Researcher: The target is a transcriptional regulator, possibly just one domain of it.

Target sequence: MCVQSDIYTNKRNKKQKKRSKKKMKKETLKQLEIETKACKHYAERAREKAKEGNISAAIDLLDIAQTAKTCADRAHEELWKVTNGKLNDKEFKTFAEAETLNAAIQKAYQAIKAARK

Starting minibinder: PPPPPPPHLLLAIARLARHPGVSPEQVERAIEAVLKAAEDEEDEDAWERVLELIFEIEDEADRRQ

Modeller: Every structure and binding effect discussed here is a computational prediction rather than a measurement.

Researcher: The first round changes histidine 8 to glutamine in the binder's first helix. His8 hydrogen-bonds to the target's Glu35 and rests against Thr67 and Ala68. What happens to binding?

Modeller: It probably deteriorates sharply, and no reliable bound arrangement emerges. This design may depend on the ring's combination of packing and hydrogen bonding. The starting sequence remains the template, the best design so far and the basis for the next substitution.

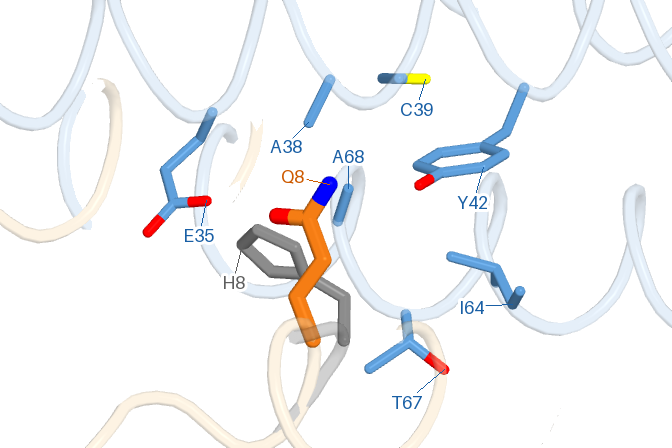
Histidine 8 (gray) to glutamine (orange), overlaid on the earlier pose, with target residues including Glu35, Thr67 and Ala68 in blue. These views use one predicted model apiece and draw its polar contacts as dashes; only those that persist from model to model count as bonds in the text.

Researcher: Next is glutamate 58 to aspartate, in the third helix. Glu58 hydrogen-bonds to the target's His41 and Tyr42 and forms a salt bridge with Arg45. Upgrade or downgrade?

Modeller: A predicted sideways move, so Glu58 stays. The shorter Asp58 loses His41 and Tyr42 but still reaches Arg45, suggesting that the charge pairing matters more than those hydrogen bonds.

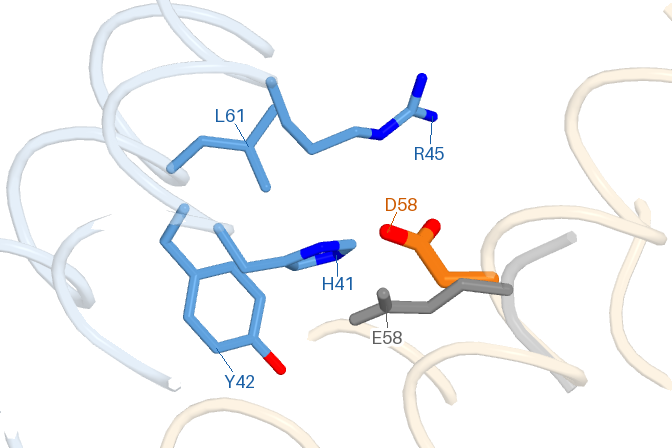
Glutamate 58 to aspartate, with the target's His41, Tyr42 and Arg45.

Researcher: What about glutamate 44 to proline? This loop residue pairs with the target's Lys26. Gain or loss?

Modeller: A predicted gain, and Pro44 enters the template. It gives up Lys26 and settles against the target's Lys30, as do the binder's Asp45 and Glu48, while binder Glu42 pairs with target Lys23. Proline restricts the backbone and may steady the start of the third helix.

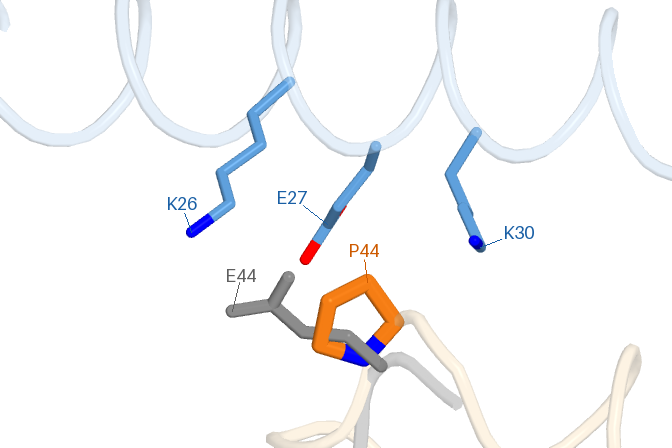
Glutamate 44 to proline, with the target's Lys26, Glu27 and Lys30.

Researcher: This round combines alanine 12 to valine with leucine 51 to aspartate. Ala12, in the first helix, grazes the target's Tyr42 and Ile64; Leu51, in the third, lies against Lys37 and Ala38. How does binding respond?

Modeller: It probably deteriorates badly, and neither is kept. The binder has no convincing predicted placement. Valine could crowd a tight space, or aspartate could bury a charge where leucine offered hydrocarbon, but the effects cannot be separated.

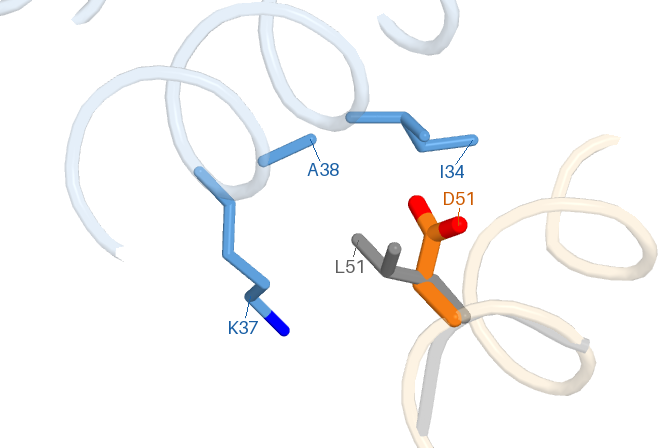
Leucine 51 to aspartate, overlaid on the earlier pose, with the target's Ile34, Lys37 and Ala38.

Researcher: Is leucine 35 to glutamate an upgrade or a downgrade? Leu35, in the second helix, has no lasting contact with the target.

Modeller: A predicted downgrade, so leucine stays. The glutamate also remains clear of the target, and contacts don't explain the result. A charge here might disturb packing among the binder's own helices.

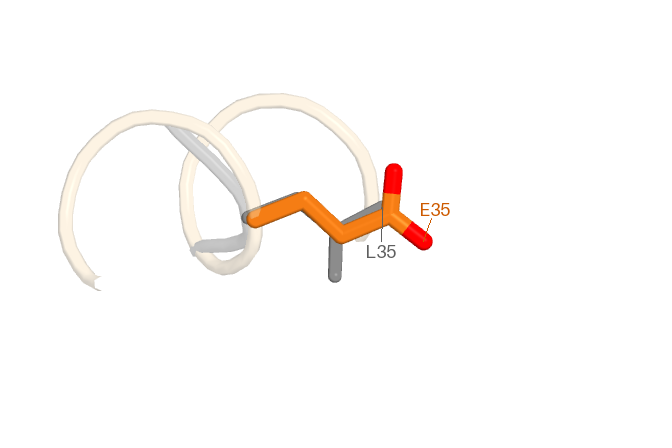
Leucine 35 to glutamate, with no target residue close enough to draw.

Researcher: Now arginine 15 to tyrosine, together with phenylalanine 55 to leucine. Arg15, in the first helix, touches the target's Leu61; Phe55, in the third, covers Lys37, His41 and Tyr42. Gain or loss?

Modeller: A computed gain, and both join the template. Tyr15 spreads across the target's Ala57, Asp60, Leu61 and Ile64, while Leu55 keeps His41 and Tyr42. Binder Ala12 draws against Tyr42 and Ile64, though salt bridges to target Lys23 and Lys37 are lost. A broad ring plausibly suits that largely nonpolar patch better than arginine, but either substitution could be responsible.

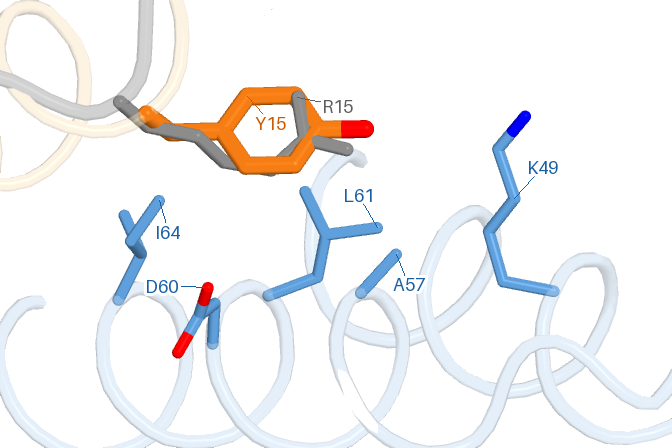
Arginine 15 to tyrosine, with the target's Ala57, Asp60, Leu61 and Ile64.

Researcher: What happens with proline 7 to asparagine plus leucine 51 to valine? Pro7, opening the first helix, meets the target's Thr67 and Cys71, and Leu51 meets Lys37 and Ala38.

Modeller: Binding probably weakens, so the template stands. Asn7 retains only Cys71, Val51 just brushes Ile34, and the binder's Ala12 and Leu55 leave target Tyr42. Both substitutions remove nonpolar surface, and either might loosen the fit.

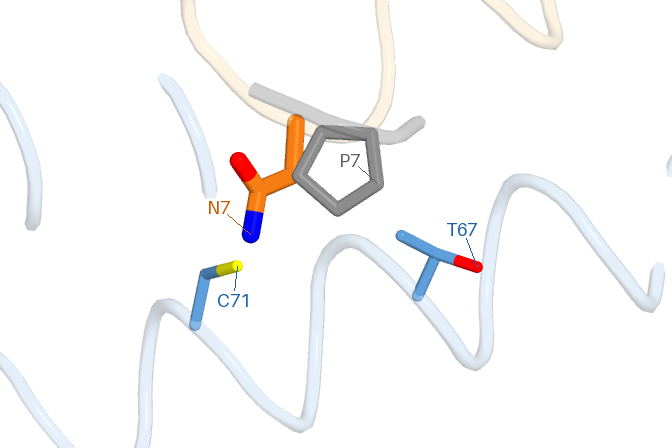
Proline 7 to asparagine, with the target's Thr67 and Cys71.

Researcher: Then proline 6 to serine, in the loop before the first helix. Pro6 only skims the target's Glu35. Upgrade or downgrade?

Modeller: A predicted upgrade, carried into the template. Ser6 hydrogen-bonds to Glu35, and binder His8 shifts its packing toward target Ala38 and Ile64, although Pro7 leaves target Thr67. Serine probably helps by offering the carboxylate a hydrogen-bond donor, which proline lacks.

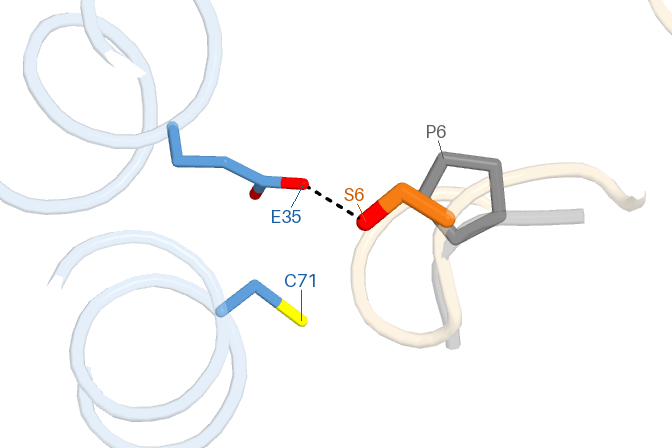
Proline 6 to serine, with the target's Glu35 and Cys71.

Researcher: Histidine 8 to glutamine returns on this template. His8 now hydrogen-bonds to the target's Glu35 amid Ala38, Ile64, Thr67 and Ala68. Gain or loss?

Modeller: Seemingly a wash in the prediction, and His8 stays. Gln8 preserves the hydrogen bond and touches Thr67 and Ala68. The substitutions adopted since the first round may supply enough support to make the ring dispensable, so tolerance appears to depend on the surrounding design.

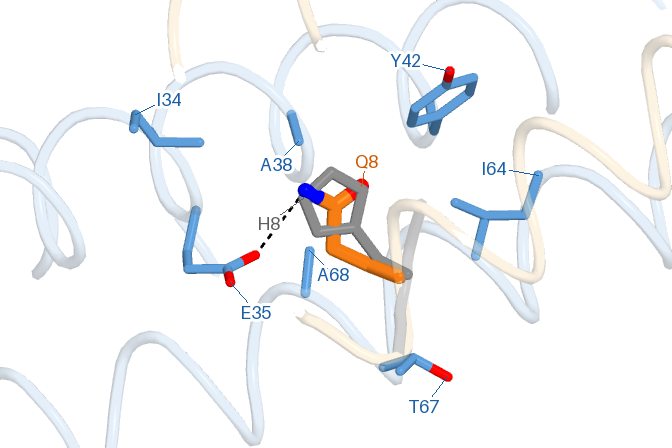
Histidine 8 to glutamine, with the target's Glu35, Ala38, Ile64, Thr67 and Ala68.

Researcher: What does tyrosine 15 to isoleucine do to binding? Tyr15 spans the target's Ala57, Asp60, Leu61 and Ile64.

Modeller: It probably deteriorates greatly, so Tyr15 remains. Ile15 reaches only Asp60 and Ile64, and the binder's His8, Leu11 and Ala12 also lose packing. Being hydrophobic seems insufficient here; the patch apparently needs the ring's reach and breadth.

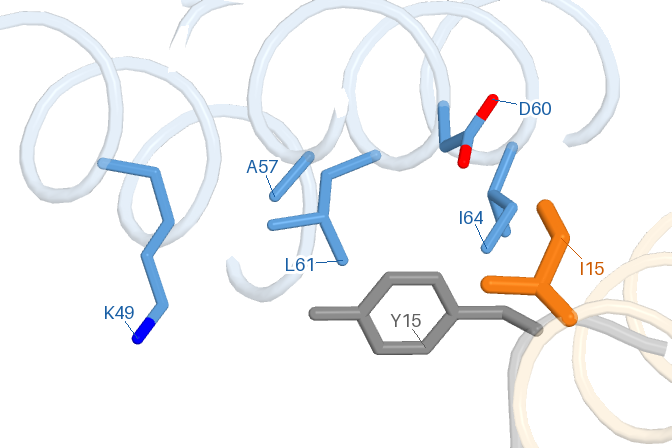
Tyrosine 15 to isoleucine, with the target's Ala57, Asp60, Leu61 and Ile64.

Researcher: And histidine 8 to phenylalanine, replacing the residue that bonds to the target's Glu35 and nestles among Ala38, Ile64, Thr67 and Ala68? Upgrade or downgrade?

Modeller: Neither, by the prediction, and the template is unchanged. Phe8 forfeits the hydrogen bond, keeps the packing and also lies against the target's Ile34 and Glu35. Extra nonpolar contact may offset the missing polar one.

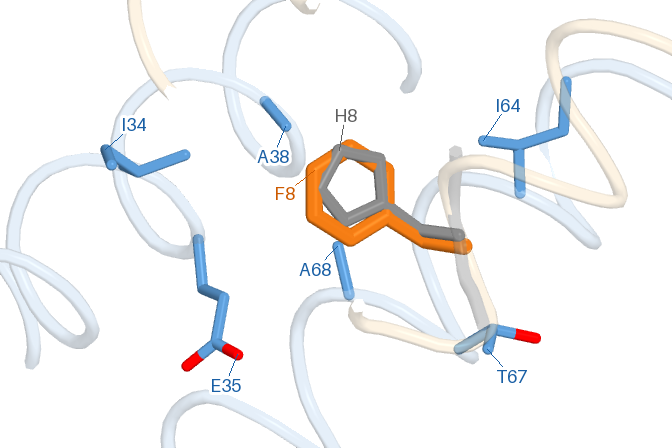
Histidine 8 to phenylalanine, with the target's Ile34, Glu35, Ala38, Ile64, Thr67 and Ala68.

Researcher: This round takes leucine 51 to valine alone. Leu51 sits against the target's Lys37 and Ala38. Gain or loss?

Modeller: A predicted wash; Leu51 stays. Val51 merely grazes Ile34, and binder Glu52 loses its salt bridge to Lys37, so these contacts seem expendable. That casts suspicion on Asn7 in the earlier pair, although the template has changed since.

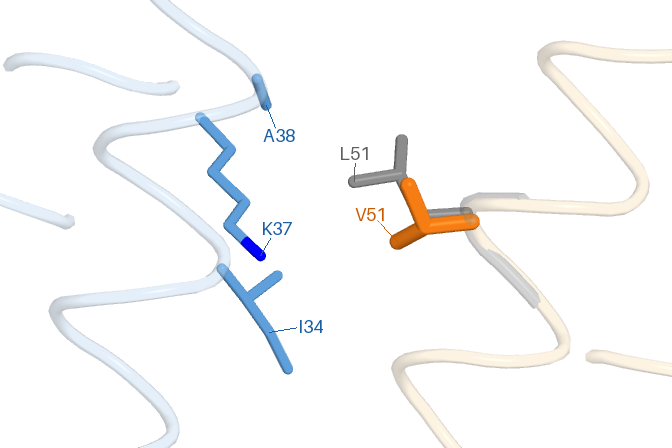
Leucine 51 to valine, with the target's Ile34, Lys37 and Ala38.

Researcher: What happens with leucine 51 to methionine, at that same contact with the target's Lys37 and Ala38?

Modeller: Binding probably stays level, and leucine is retained. Met51 keeps both and adds Ile34, while the binder's Glu52 again parts from Lys37. A flexible nonpolar chain appears to fit without offering a net advantage.

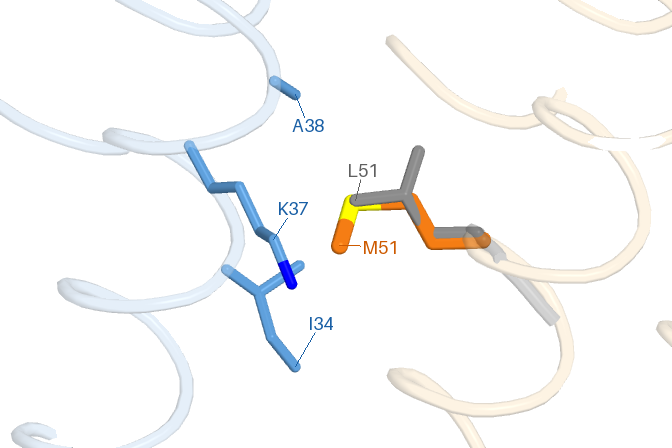
Leucine 51 to methionine, with the target's Ile34, Lys37 and Ala38.

Researcher: Next, histidine 8 to glutamine with tryptophan 47 to glutamine. His8 holds the target's Glu35 and the patch around Ile64; Trp47, in the third helix, lightly touches Ile34. Upgrade or downgrade?

Modeller: A large predicted downgrade, with no dependable model of the complex, and both are dropped. Gln8 alone is tolerated on this template, which points to the loss of Trp47 or to the two acting together.

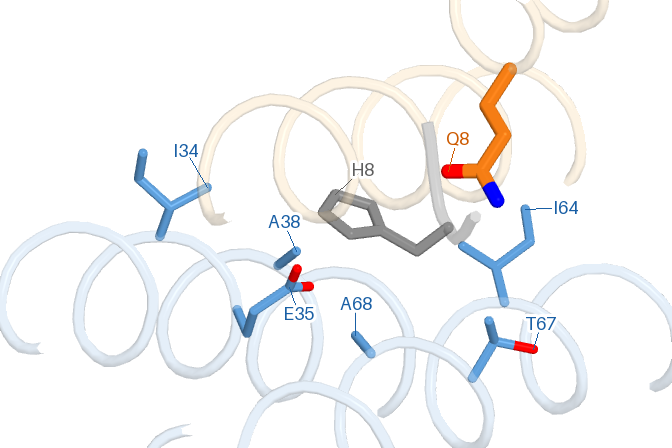
Histidine 8 to glutamine, overlaid on the earlier pose, with the target's Glu35, Ile64, Thr67 and Ala68.

Researcher: Is tryptophan 47 to tyrosine a gain or a loss, given Trp47's faint contact with the target's Ile34?

Modeller: A heavy predicted loss, so Trp47 stays. Tyr47 makes no persistent target contact, and distant interactions lapse: binder His8 with target Ile64, Tyr15 with Asp60, and Asp62 with Lys49. The larger tryptophan may brace the binder's helices in their binding arrangement.

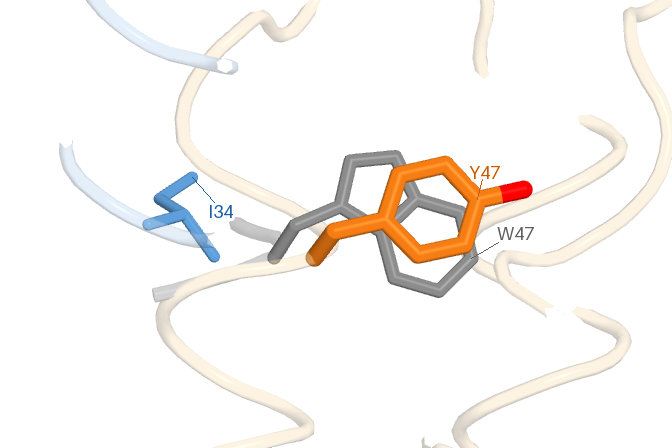
Tryptophan 47 to tyrosine, with the target's Ile34.

Researcher: What happens with serine 6 to glutamine? Ser6 hydrogen-bonds to the target's Glu35.

Modeller: Binding probably deteriorates steeply, and Ser6 is kept. Gln6 bonds to the target's Gln31 instead, while binder His8 loses its own Glu35 bond and its hold on Ala38 and Ile64. A short donor seems to position this end of the helix in a way the longer one cannot.

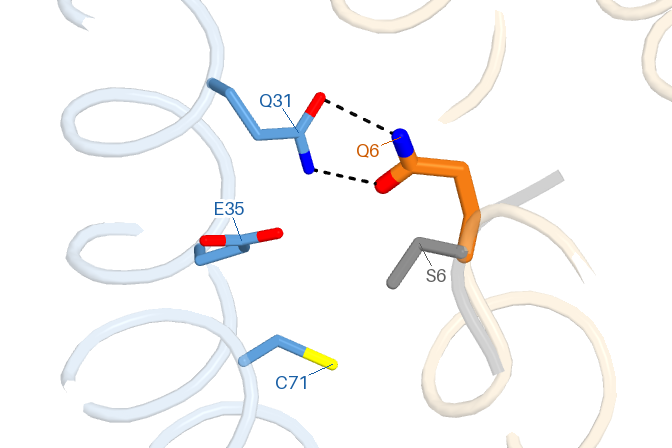
Serine 6 to glutamine, with the target's Gln31, Glu35 and Cys71.

Researcher: Now isoleucine 31 to lysine with tryptophan 47 to glutamine. Ile31, in the second helix, makes no regular target contact, and Trp47 skims the target's Ile34. Upgrade or downgrade?

Modeller: A severe predicted downgrade; neither is adopted. Neither new residue engages the target, and the binder shifts, separating its Tyr15 from target Asp60, Asp45 from Lys30, and Leu51 from Lys37. Polar replacements might unsettle the binder's core, though their shares are unknown.

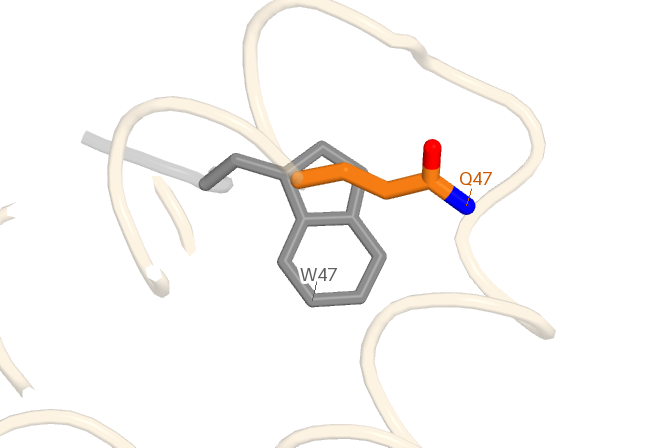
Tryptophan 47 to glutamine, with the old binder overlaid on the new pose and no target residue near enough to draw.

Researcher: Alanine 12 to isoleucine replaces a residue resting against the target's Tyr42. Gain or loss?

Modeller: A large computed loss, so Ala12 remains. Ile12 touches both Tyr42 and Ile64, but binder His8 leaves Ile64 and Tyr15 leaves target Asp60. The branched side chain may wedge the helices apart, which would also fit the earlier pair containing Val12.

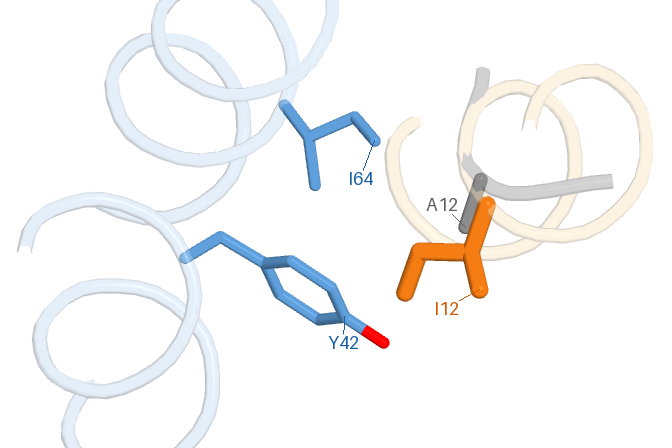
Alanine 12 to isoleucine, with the target's Tyr42 and Ile64.

Researcher: What does leucine 51 to tryptophan do, where Leu51 meets the target's Lys37 and Ala38?

Modeller: Binding probably deteriorates markedly, and Leu51 stays. Trp51 keeps those partners and reaches His41, but binder Leu55 loses target Tyr42, and the salt bridges from Glu52 to Lys37 and Asp62 to Lys49 disappear. Since valine and methionine are tolerated, the likely problem is bulk displacing the third helix.

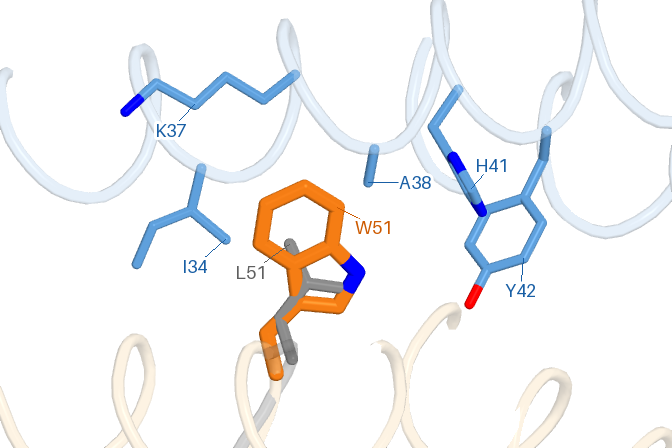
Leucine 51 to tryptophan, with the target's Lys37, Ala38, His41 and Tyr42.

Researcher: Which design comes out best overall?

Modeller: The template carrying Ser6, Tyr15, Pro44 and Leu55. It is predicted to bind far better than the start, with a confidently modelled interface.

Final minibinder: PPPPPSPHLLLAIAYLARHPGVSPEQVERAIEAVLKAAEDEEDPDAWERVLELILEIEDEADRRQ

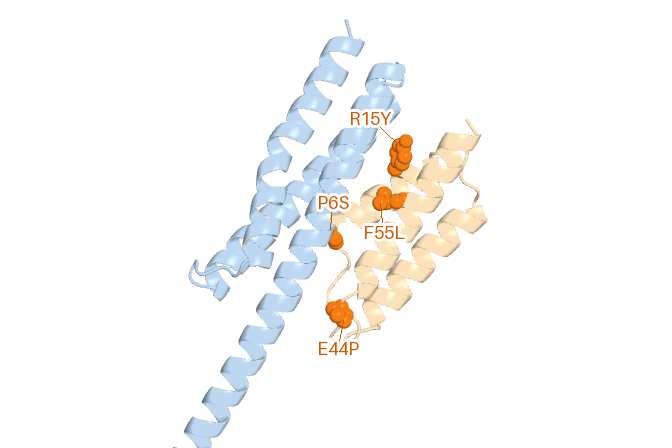
The whole final complex, with the target pale blue, the binder pale orange and the side chains that differ from the start as orange spheres.

Researcher: What does this target want from a binder?

Modeller: The predictions favor two helices combining close nonpolar packing with complementary charges. Around the first, they favor a short donor at binder position 6 for the target's Glu35, a small alanine at 12 against Tyr42, and a broad tyrosine at 15 over Ala57, Leu61 and Ile64. The binder's Pro7 and Leu11 cover target Cys71, Ile64 and Thr67, and Arg18 pairs with Asp60. Position 8 accepts histidine, glutamine or phenylalanine in the improved design.

Around the third helix, they favor proline at 44, tryptophan at 47 and a moderately sized nonpolar residue at 51, with Leu55 against the target's His41 and Tyr42. Acidic binder residues at 45, 48, 52, 58 and 62 meet the target's Lys30, Lys37, Arg45 and Lys49, though most are not tested individually.

The predictions argue against extra bulk at 12, tryptophan at 51, glutamine at 6 and isoleucine at 15. They also discourage replacing the binder's Trp47 or putting a charge in place of Leu35, both of which may support its fold despite having little or no contact with the target.